# Mutating a nanobody against a Micromonospora ABC system component

Our target is the middle component of a three-component ABC system from Micromonospora, or possibly one domain of it.

Target sequence: MTRFAERLPEVAALLNPAFTARVLFESARGFSDGDDDPMPFPLAFLTLPLVLHEETRQALPRDRRKRFAAWVSENPWIVATFPARAPEMVELTREGLRFALRTGMLRVTSEGGLQIGRVPRPLSAAQGADVAACVRAARIVGMWFRTTDIATAFALLGVRP

Starting nanobody, numbered sequentially like the target: QVQLQESGGGLVQAGDSLRLSCAASGRTFSIYAMGWFRQAPGKEREFVAGILWKSGSTHYADFVKGRFTISRDNVKNTVYLQMNSLKPEDTAVYYCAAIELIYSGGRKRAKEYWGQGTQVTVSS

A model of the two together, with the target as the first chain:
């Protein structure tokens, strides 16, 4: 039985900091790409606005070799709407980071980056397809952040760090 | 208390369009999201579409993307579902739903409100 609140990822994030922490963990995991490289802290604040927005998530490429800049240029509505969405999700990101840091999923390095730590439990089938889609999208976004410097990422999305 | 009243259902032929409306009344300032579910005979209620009230961000079930469009009118506190290219399998009672976010017991919780439903019947 699916409740209305569970069908809207933005509501699910407000109600469950563990979900938000998992999304942030997966972007940091995508960034590390097996190298244990910490994700620069400001990039965490771009993750939820990209991942929780259905149109953005559904526009993500199937080809993981697509560069972030190319994808942004092909999807101009993302830039047009992103600056309005991003500030609204800052507090959700802070709550998710606090949860991830408290539970050891993420650690802050001495240089201020987010390094992956304890791997969270696998998603259950009961959590639904929208949760799994957000987790997959977060990993793709993290991989893009690995090949995109911070200033460029913020500029492409029309926001300031 | 939020009250929801659906309208716009009816009998149509396959390929036709219908527009459902759902007017919210009462303490509507607290509405965070609205949306539509449907229930066909002998089936469980399933999600159709939802919209975040403030941002206007939309969400659709896979089976209706491209045919149905959800929209809102914040002045009238009304959500709409434009249904195009209707198929017999779209036959169902369509329910309006709303979410209020409340703080209870030291936790954020979703309080859900439901309308009584409007019948949509699509003949072949």
């Amino acid at each position: 039985m699916t409740r209305f609140a569970e069908r809207l990822p933005e509501v699910a994030a407000l109600l469950n900091p563990a979900f938000t922490a998992r999304v942030l963990f997966e972007s940091a995991r995508g960034f590390s790409d097996g190298d244990d490289d910490p994700m620069p802290f400001p990039l965490a604040f771009l993750t939820l606005p990209l991942v929780l927005h259905e149109e953005t998530r559904q526009a993500l490429p199937r080809d993981r070799r697509k560069r972030f800049a190319a994808w942004v240029s092909e999807n101009p509505w993302i830039v047009a709407t992103f600056p309005a969405r991003a500030p609204e999700m800052v507090e959700l990101t802070r709550e998710g980071l606090r949860f991830a840091l408290r539970t050891g999923m993420l650690r802050v390095t001495s240089e201020g980056g987010l390094q992956i730590g304890r791997v969270p439990r696998p998603l259950s089938a009961a959590q639904g397809a929208d949760v799994a889609a957000c987790v997959r999208a977060a990993r793709i976004v993290g991989m893009w952040f690995r090949t995109t410097d911070i200033a460029t990422a913020f500029a492409l999305l029309g926001v300031r760090p | 208390q939020v009250q929801l009243q659906e309208s716009g259902g009816g009998l149509v032929q396959a390929g036709d369009s219908l527009r459902l409306s759902c007017a919210a009344s009462g303490r509507t300032f607290s509405i965070y999201a609205m949306g539509w579910f449907r229930q066909a005979p002998g089936k469980e209620r399933e999600f159709v579409a939802g919209i975040l009230w403030k941002s206007g961000s939309t969400h659709y079930a896979d089976f209706v993307k491209g045919r149905f469009t959800i929209s809102r009118d914040n002045v009238k506190n009304t959500v709409y579902l434009q249904m195009n290219s209707l198929k017999p399998e779209d036959t169902a009672v369509y329910y309006c739903a709303a979410i209020e976010l409340i703080y209870s017991g030291g936790r954020k919780r979703a309080k859900e409100y439901w309308g009584q439903g409007t019948q949509v019947t699509v003949s072949s």

Every structure and binding effect here is predicted by computer, not measured in a laboratory.

## G35H, L52F and A110G

The G35H, L52F, A110G variant is predicted to lose much of its affinity. In the starting design, our first reference, CDR1's G35 grazes target F4, CDR2's L52 rests against target E10, and CDR3's A110 brushes target A5 and L15. The variant cannot be placed reliably on the target. The larger rings may crowd the interface, but we cannot separate the three mutations.

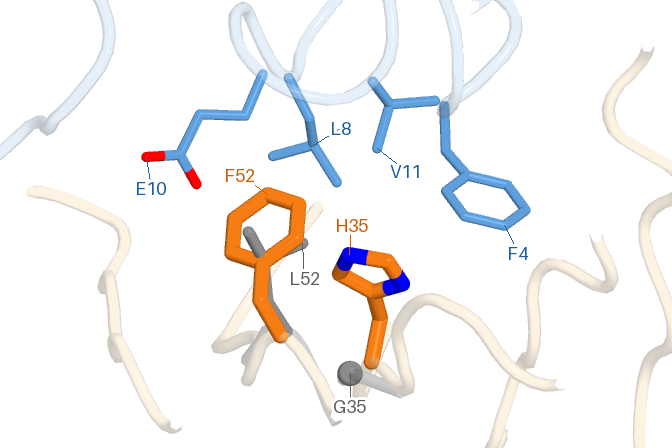
L52F and G35H near target F4, L8, E10 and V11, with old side chains gray, new ones orange and target residues blue. Dashes in these pictures mark polar contacts in a single prediction; the text follows the consensus of the predictions, so the two can differ.

## L52V, I99V and E112L

Set against the reference, the L52V, I99V, E112L variant shows inferior predicted binding. In CDR3, I99 covers target F4, A5 and V11, while E112 leans on F4 and hydrogen-bonds to the backbone of F4 and A5. No dependable binding mode emerges. Leucine cannot make those bonds, and both valines shorten contacting side chains, so several causes are plausible.

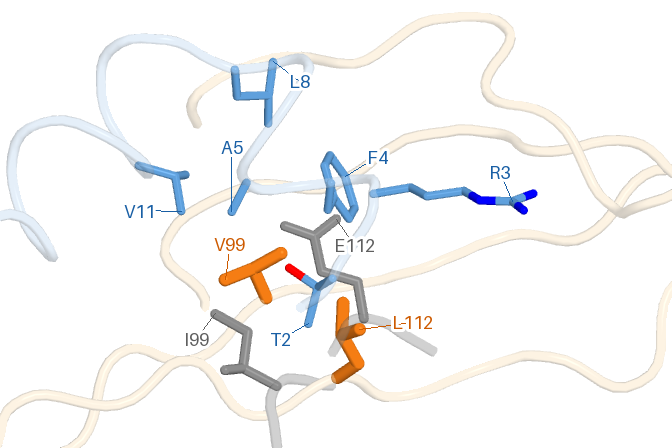
E112L and I99V near target F4, A5 and V11.

## K54Y and A110Q

In our computational screen, K54Y with A110Q weakens binding. The binder's K54, in CDR2, has no lasting target contact, and A110 makes only light ones. The variant's placement is uncertain, and these sparse contacts do not explain the loss.

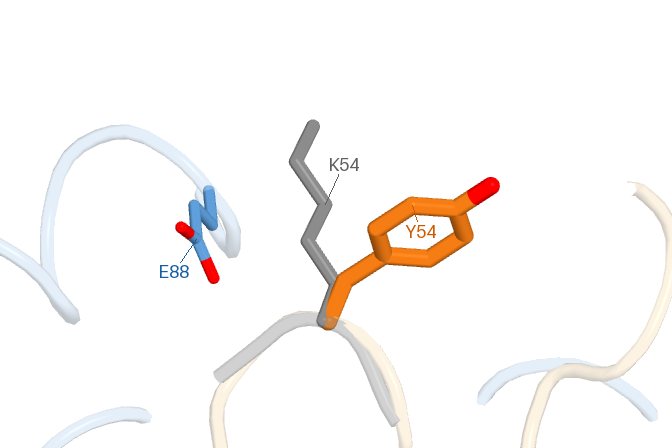
K54Y near target E88, with the variant laid onto the earlier pose.

## K108E, R109W and E112F

The K108E, R109W, E112F variant suffers a large drop in predicted affinity, with no trustworthy model of the complex. All three sit in CDR3, where K108 forms a salt bridge with target E95 and R109 skims target L15. Reversing the charge at 108 could turn attraction into repulsion, and phenylalanine cannot replace E112's hydrogen bonds.

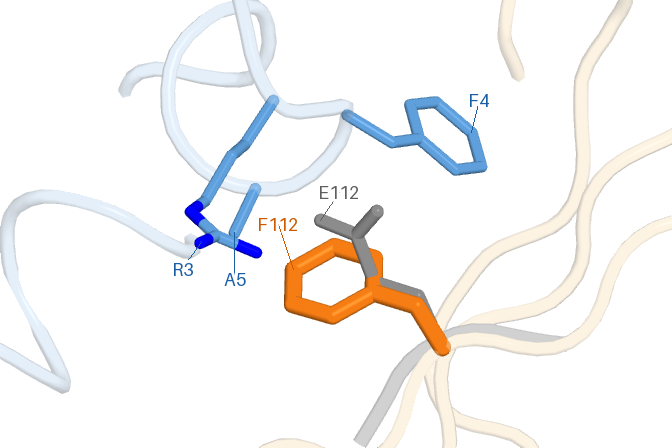
E112F near target R3, F4 and A5, with the variant laid onto the earlier pose.

## A97V

Compared with the reference, A97V gives superior predicted binding. Position 97, at the base of CDR3, touches target F4 as either alanine or valine, and the binder's A33 now meets F4 too. Valine's extra methyl groups probably make a snugger hydrophobic seat for the ring. We carry A97V forward.

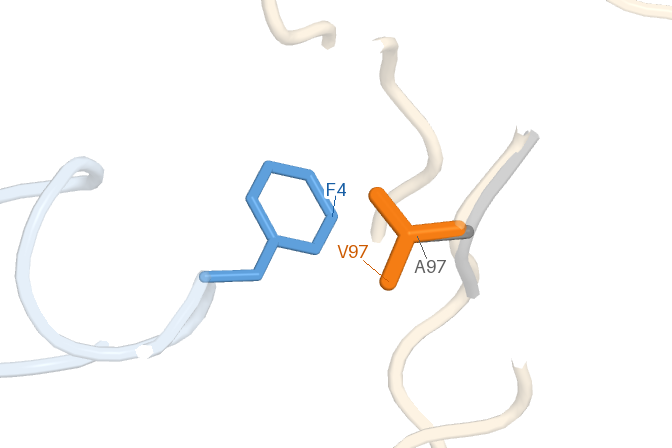
A97V beside target F4.

## G50T

Our screen predicts that G50T greatly weakens binding. G50, in CDR2, lies just within reach of target F4 and L8, and with threonine there the binder finds no convincing placement. Glycine probably leaves room that these target side chains need, so added bulk near F4 does not always help.

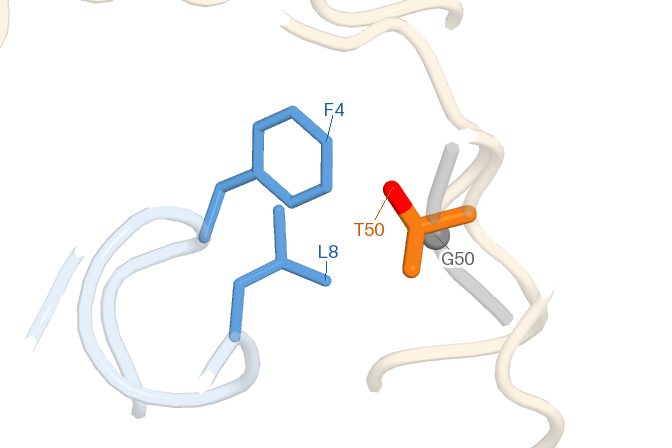
G50T beside target F4 and L8.

## L52F

The L52F variant loses a great deal of predicted affinity. The binder's leucine lies against target E10, whereas phenylalanine yields no reliable complex. A broad, rigid ring seems too much for this space. This mutation alone could account for the first variant's loss, although that does not clear its partners.

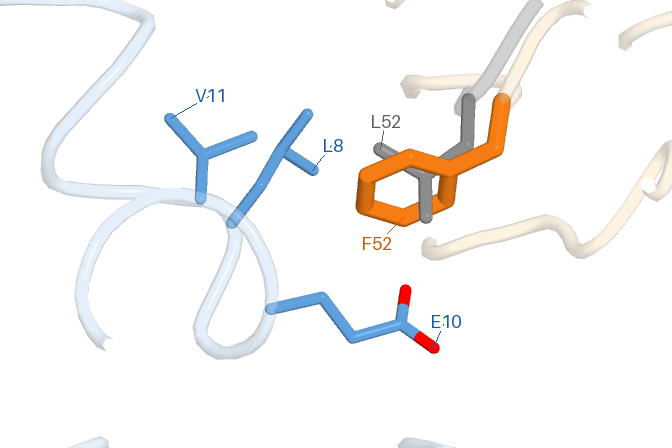
L52F beside target L8, E10 and V11.

## E112W

Against the reference, E112W has far inferior predicted binding, and its position on the target is unresolved. Here we isolate the glutamate that holds the backbone of target F4 and A5. A carboxylate is well suited to accepting hydrogen bonds from exposed backbone amides. Tryptophan cannot do that, and its bulk may add to the cost.

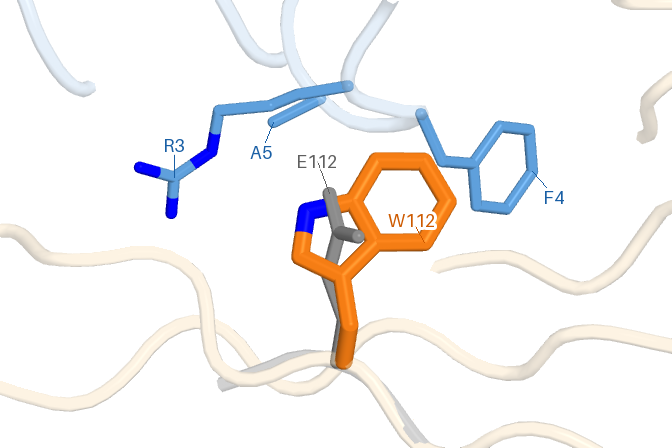
E112W near target R3, F4 and A5, with the variant laid onto the earlier pose.

## S57D and L101I

In the calculations, S57D with L101I strengthens binding greatly. In CDR2, S57 only grazes target E10, H53 and R85; aspartate settles against H53 and hydrogen-bonds to it, despite the like charge of nearby E10. In CDR3, L101 brushes target L14 and L15, while isoleucine sits firmly on L14. The binder's K54 also gains a salt bridge with target E88. Both polar and hydrophobic fit may contribute, and both mutations enter the reference.

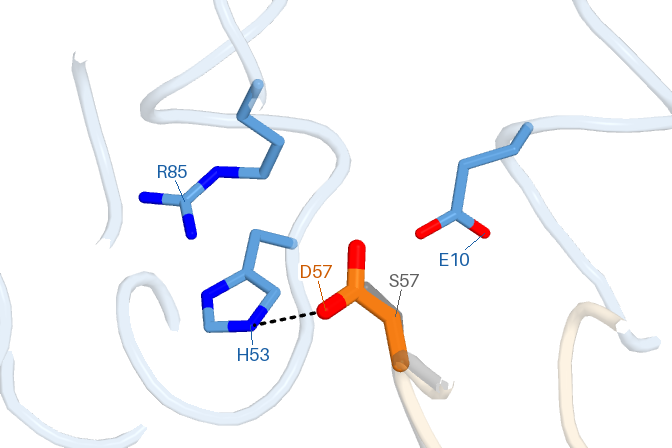
S57D among target E10, H53 and R85.

## L52I, I99D and Y103F

The L52I, I99D, Y103F variant loses predicted affinity. The binder's I52 adds target L8 to its contact with E10, and CDR3 position 103 stays free of steady contacts. D99 still touches target F4 and A5 and bonds to A5's backbone, but E112 loses its own bond there and its packing against F4. D57 also loses its bond to target H53. A new charge on a hydrophobic patch, competing with E112, is a plausible cause.

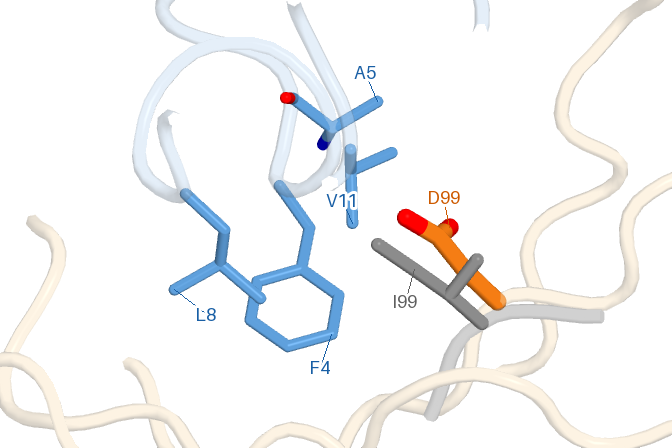
I99D near target F4, A5, L8 and V11.

## L52F, D57S and E112K

Set beside the reference, the L52F, D57S, E112K variant has much poorer modelled binding and no credible docked arrangement. It restores the unfavorable ring near target E10, removes the aspartate that bonds to target H53, and puts a positive charge where E112 accepts backbone hydrogen bonds. Any of these could contribute.

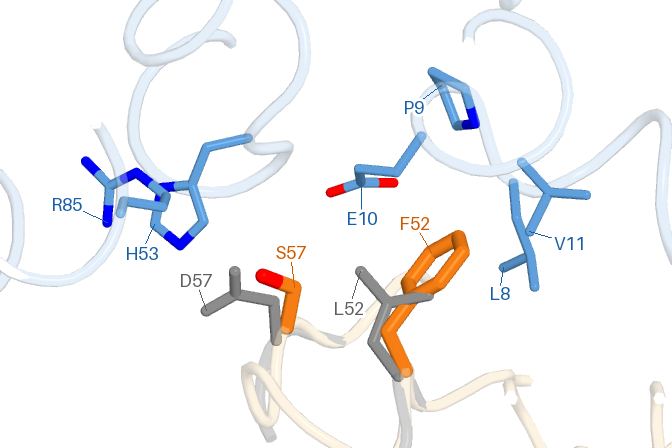
L52F and D57S near target L8, E10, H53 and R85, with the variant laid onto the earlier pose.

## I99D and G106A

Our screen predicts weaker binding for I99D with G106A. CDR3 position 106 makes no steady contact before or after. D99 keeps target F4 but trades A5 for T2, to which it hydrogen-bonds. Once again E112 loses its packing on F4 and its bond to A5. The repetition points toward aspartate 99, although we never see it alone.

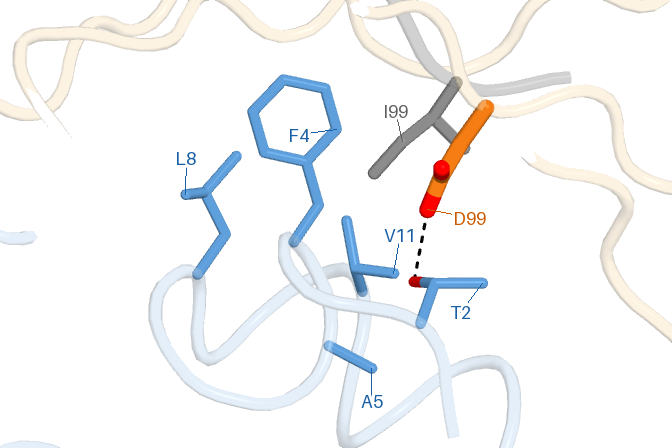
I99D near target T2, F4, A5 and V11.

## D57R

The D57R variant is predicted to lose affinity heavily. Arginine replaces the like-charge encounter with target E10 by a salt bridge, which sounds attractive. But the contacts with target H53 disappear, as does the backbone hydrogen bond from framework Y60 to target E54. The long side chain may disturb more than its charge repays.

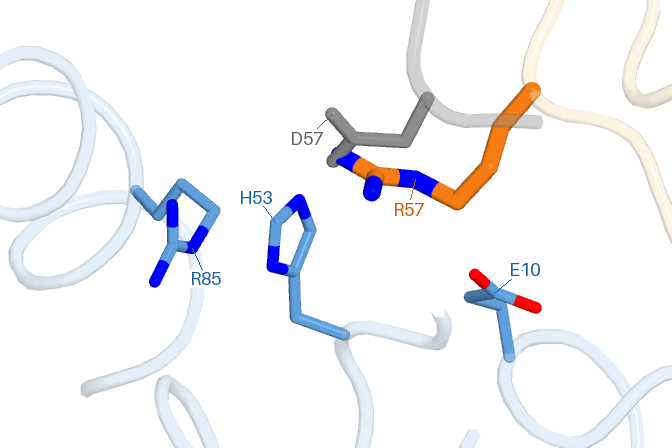
D57R among target E10, H53 and R85.

## L52I, G106A and K108P

Against the reference, the L52I, G106A, K108P variant shows superior predicted binding. I52 reaches target L8 as well as E10, and A106 now lightly meets target E91, L92 and E95. K108, which by this stage rests on target L14, becomes a proline nestled against target L15, T20 and L92. Proline suits these largely nonpolar neighbors and may stiffen the loop.

Elsewhere, the binder's Y32 gains a hydrogen bond to target D130, and Y103 meets the target's own L52. The contacts of binder A33 with F4, K54 with E88 and D57 with H53 lapse. We cannot credit one mutation, and all three go forward.

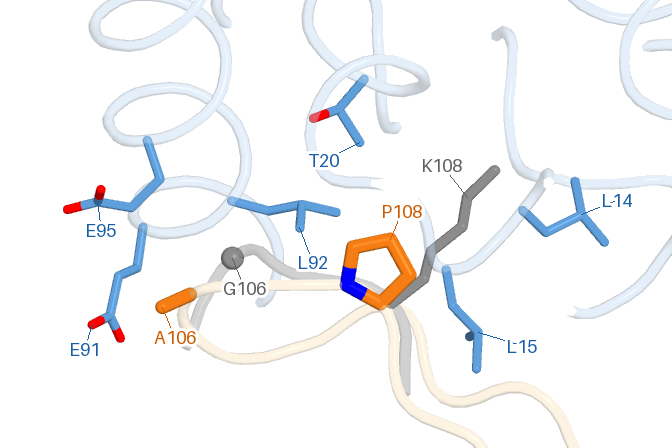
K108P and G106A near target L15, T20, L92 and E95, with the old binder laid onto the new pose.

## D57R on the updated reference

In this background, D57R is predicted to weaken binding. Arginine again forms a salt bridge with target E10, and the binder's G105 gains a backbone hydrogen bond to target E88. D57 has no H53 bond to lose here, so that bond cannot be the whole story. The contacts leave this loss unexplained.

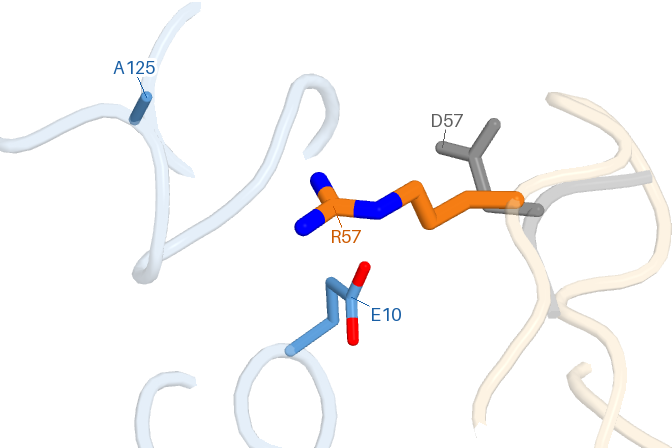
D57R near target E10 and A125.

## G105E and E112Y

The G105E, E112Y variant shows a steep fall in predicted affinity and cannot be positioned with confidence. G105, in CDR3, makes a backbone-to-backbone hydrogen bond with target L92, which may depend on glycine's flexibility. Tyrosine also removes the carboxylate holding target F4 and A5, so both mutations are suspects.

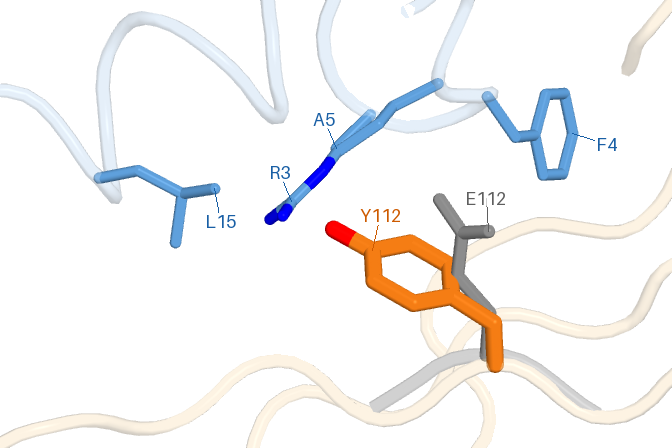
E112Y near target R3, F4, A5 and L15, with the variant laid onto the earlier pose.

## R107F and R109Y

Relative to the reference, R107F with R109Y has far inferior predicted binding, with no dependable complex. These CDR3 arginines touch the target only lightly, R107 at P17 and L92, and R109 at L15. Such contacts hardly explain the loss; aromatic rings on either side of P108 might reshape the loop.

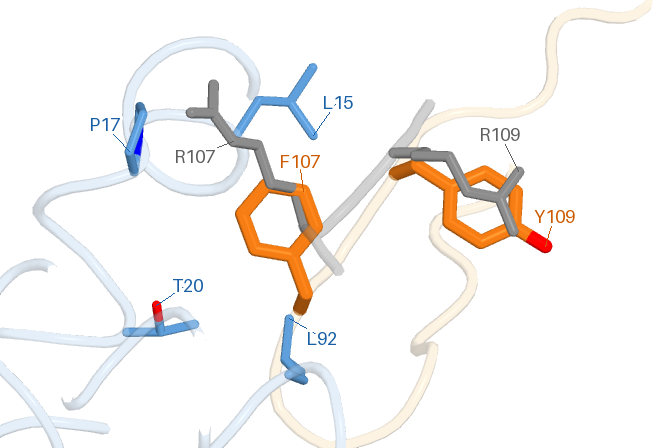
R107F and R109Y near target L15, P17, T20 and L92, with the variant laid onto the earlier pose.

## Y32H

Our screen predicts that Y32H leaves binding about unchanged. In CDR1, Y32 lies against target V11, L14 and D130 and hydrogen-bonds to D130, whereas histidine only skims L14 and D130. E112 loses its bond to target A5, while I101 gains contact with L14, perhaps compensating. We keep the tyrosine.

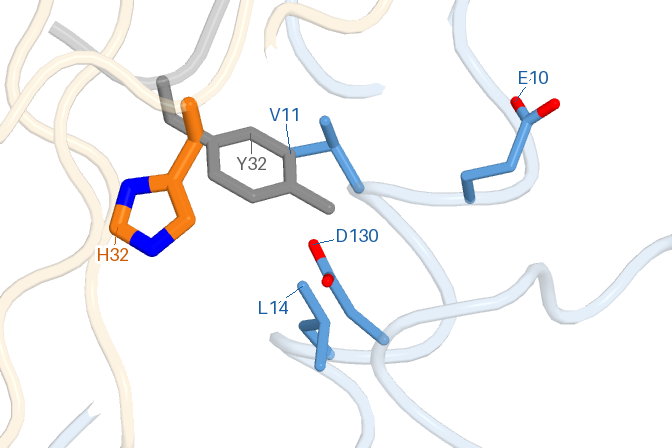
Y32H near target E10, V11, L14 and D130.

## The resulting design

The best design carries L52I, S57D, A97V, L101I, G106A and K108P. Its predicted binding is far better than the starting nanobody's, and its interface is modelled with confidence.

Final sequence: QVQLQESGGGLVQAGDSLRLSCAASGRTFSIYAMGWFRQAPGKEREFVAGIIWKSGDTHYADFVKGRFTISRDNVKNTVYLQMNSLKPEDTAVYYCVAIEIIYSGARPRAKEYWGQGTQVTVSS

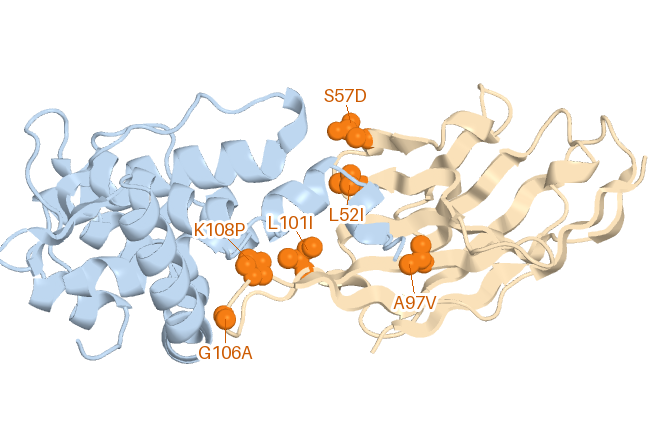
The final complex, with the target pale blue, the binder pale orange and side chains that differ from the start as orange spheres.

## What this target wants

The predictions favor a close hydrophobic seat for target F4, built from framework F37 and F47 together with V97 and I99. They favor glycine at binder position 50, apparently to leave space, and glutamate at 112 to hold the backbone of F4 and A5. Every variant replacing E112 fares worse.

Around target L8, P9 and E10, the favored binder has leucine or isoleucine at 52, H59 hydrogen-bonding to E10, and aspartate at 57. Its K54 ends up paired with target E54. Around target L14, L15, T20 and L92, the models favor nonpolar residues, with I101, P108 and A110, alongside G105's backbone bond, though these are never tested singly. Position 32 accepts tyrosine or histidine.

The predictions argue against phenylalanine at 52, threonine at 50, tryptophan at 112 and arginine at 57, and less directly against aspartate at 99 or paired aromatics at 107 and 109. On this target, a modest improvement in fit looks more promising than a large ring or a tempting salt bridge.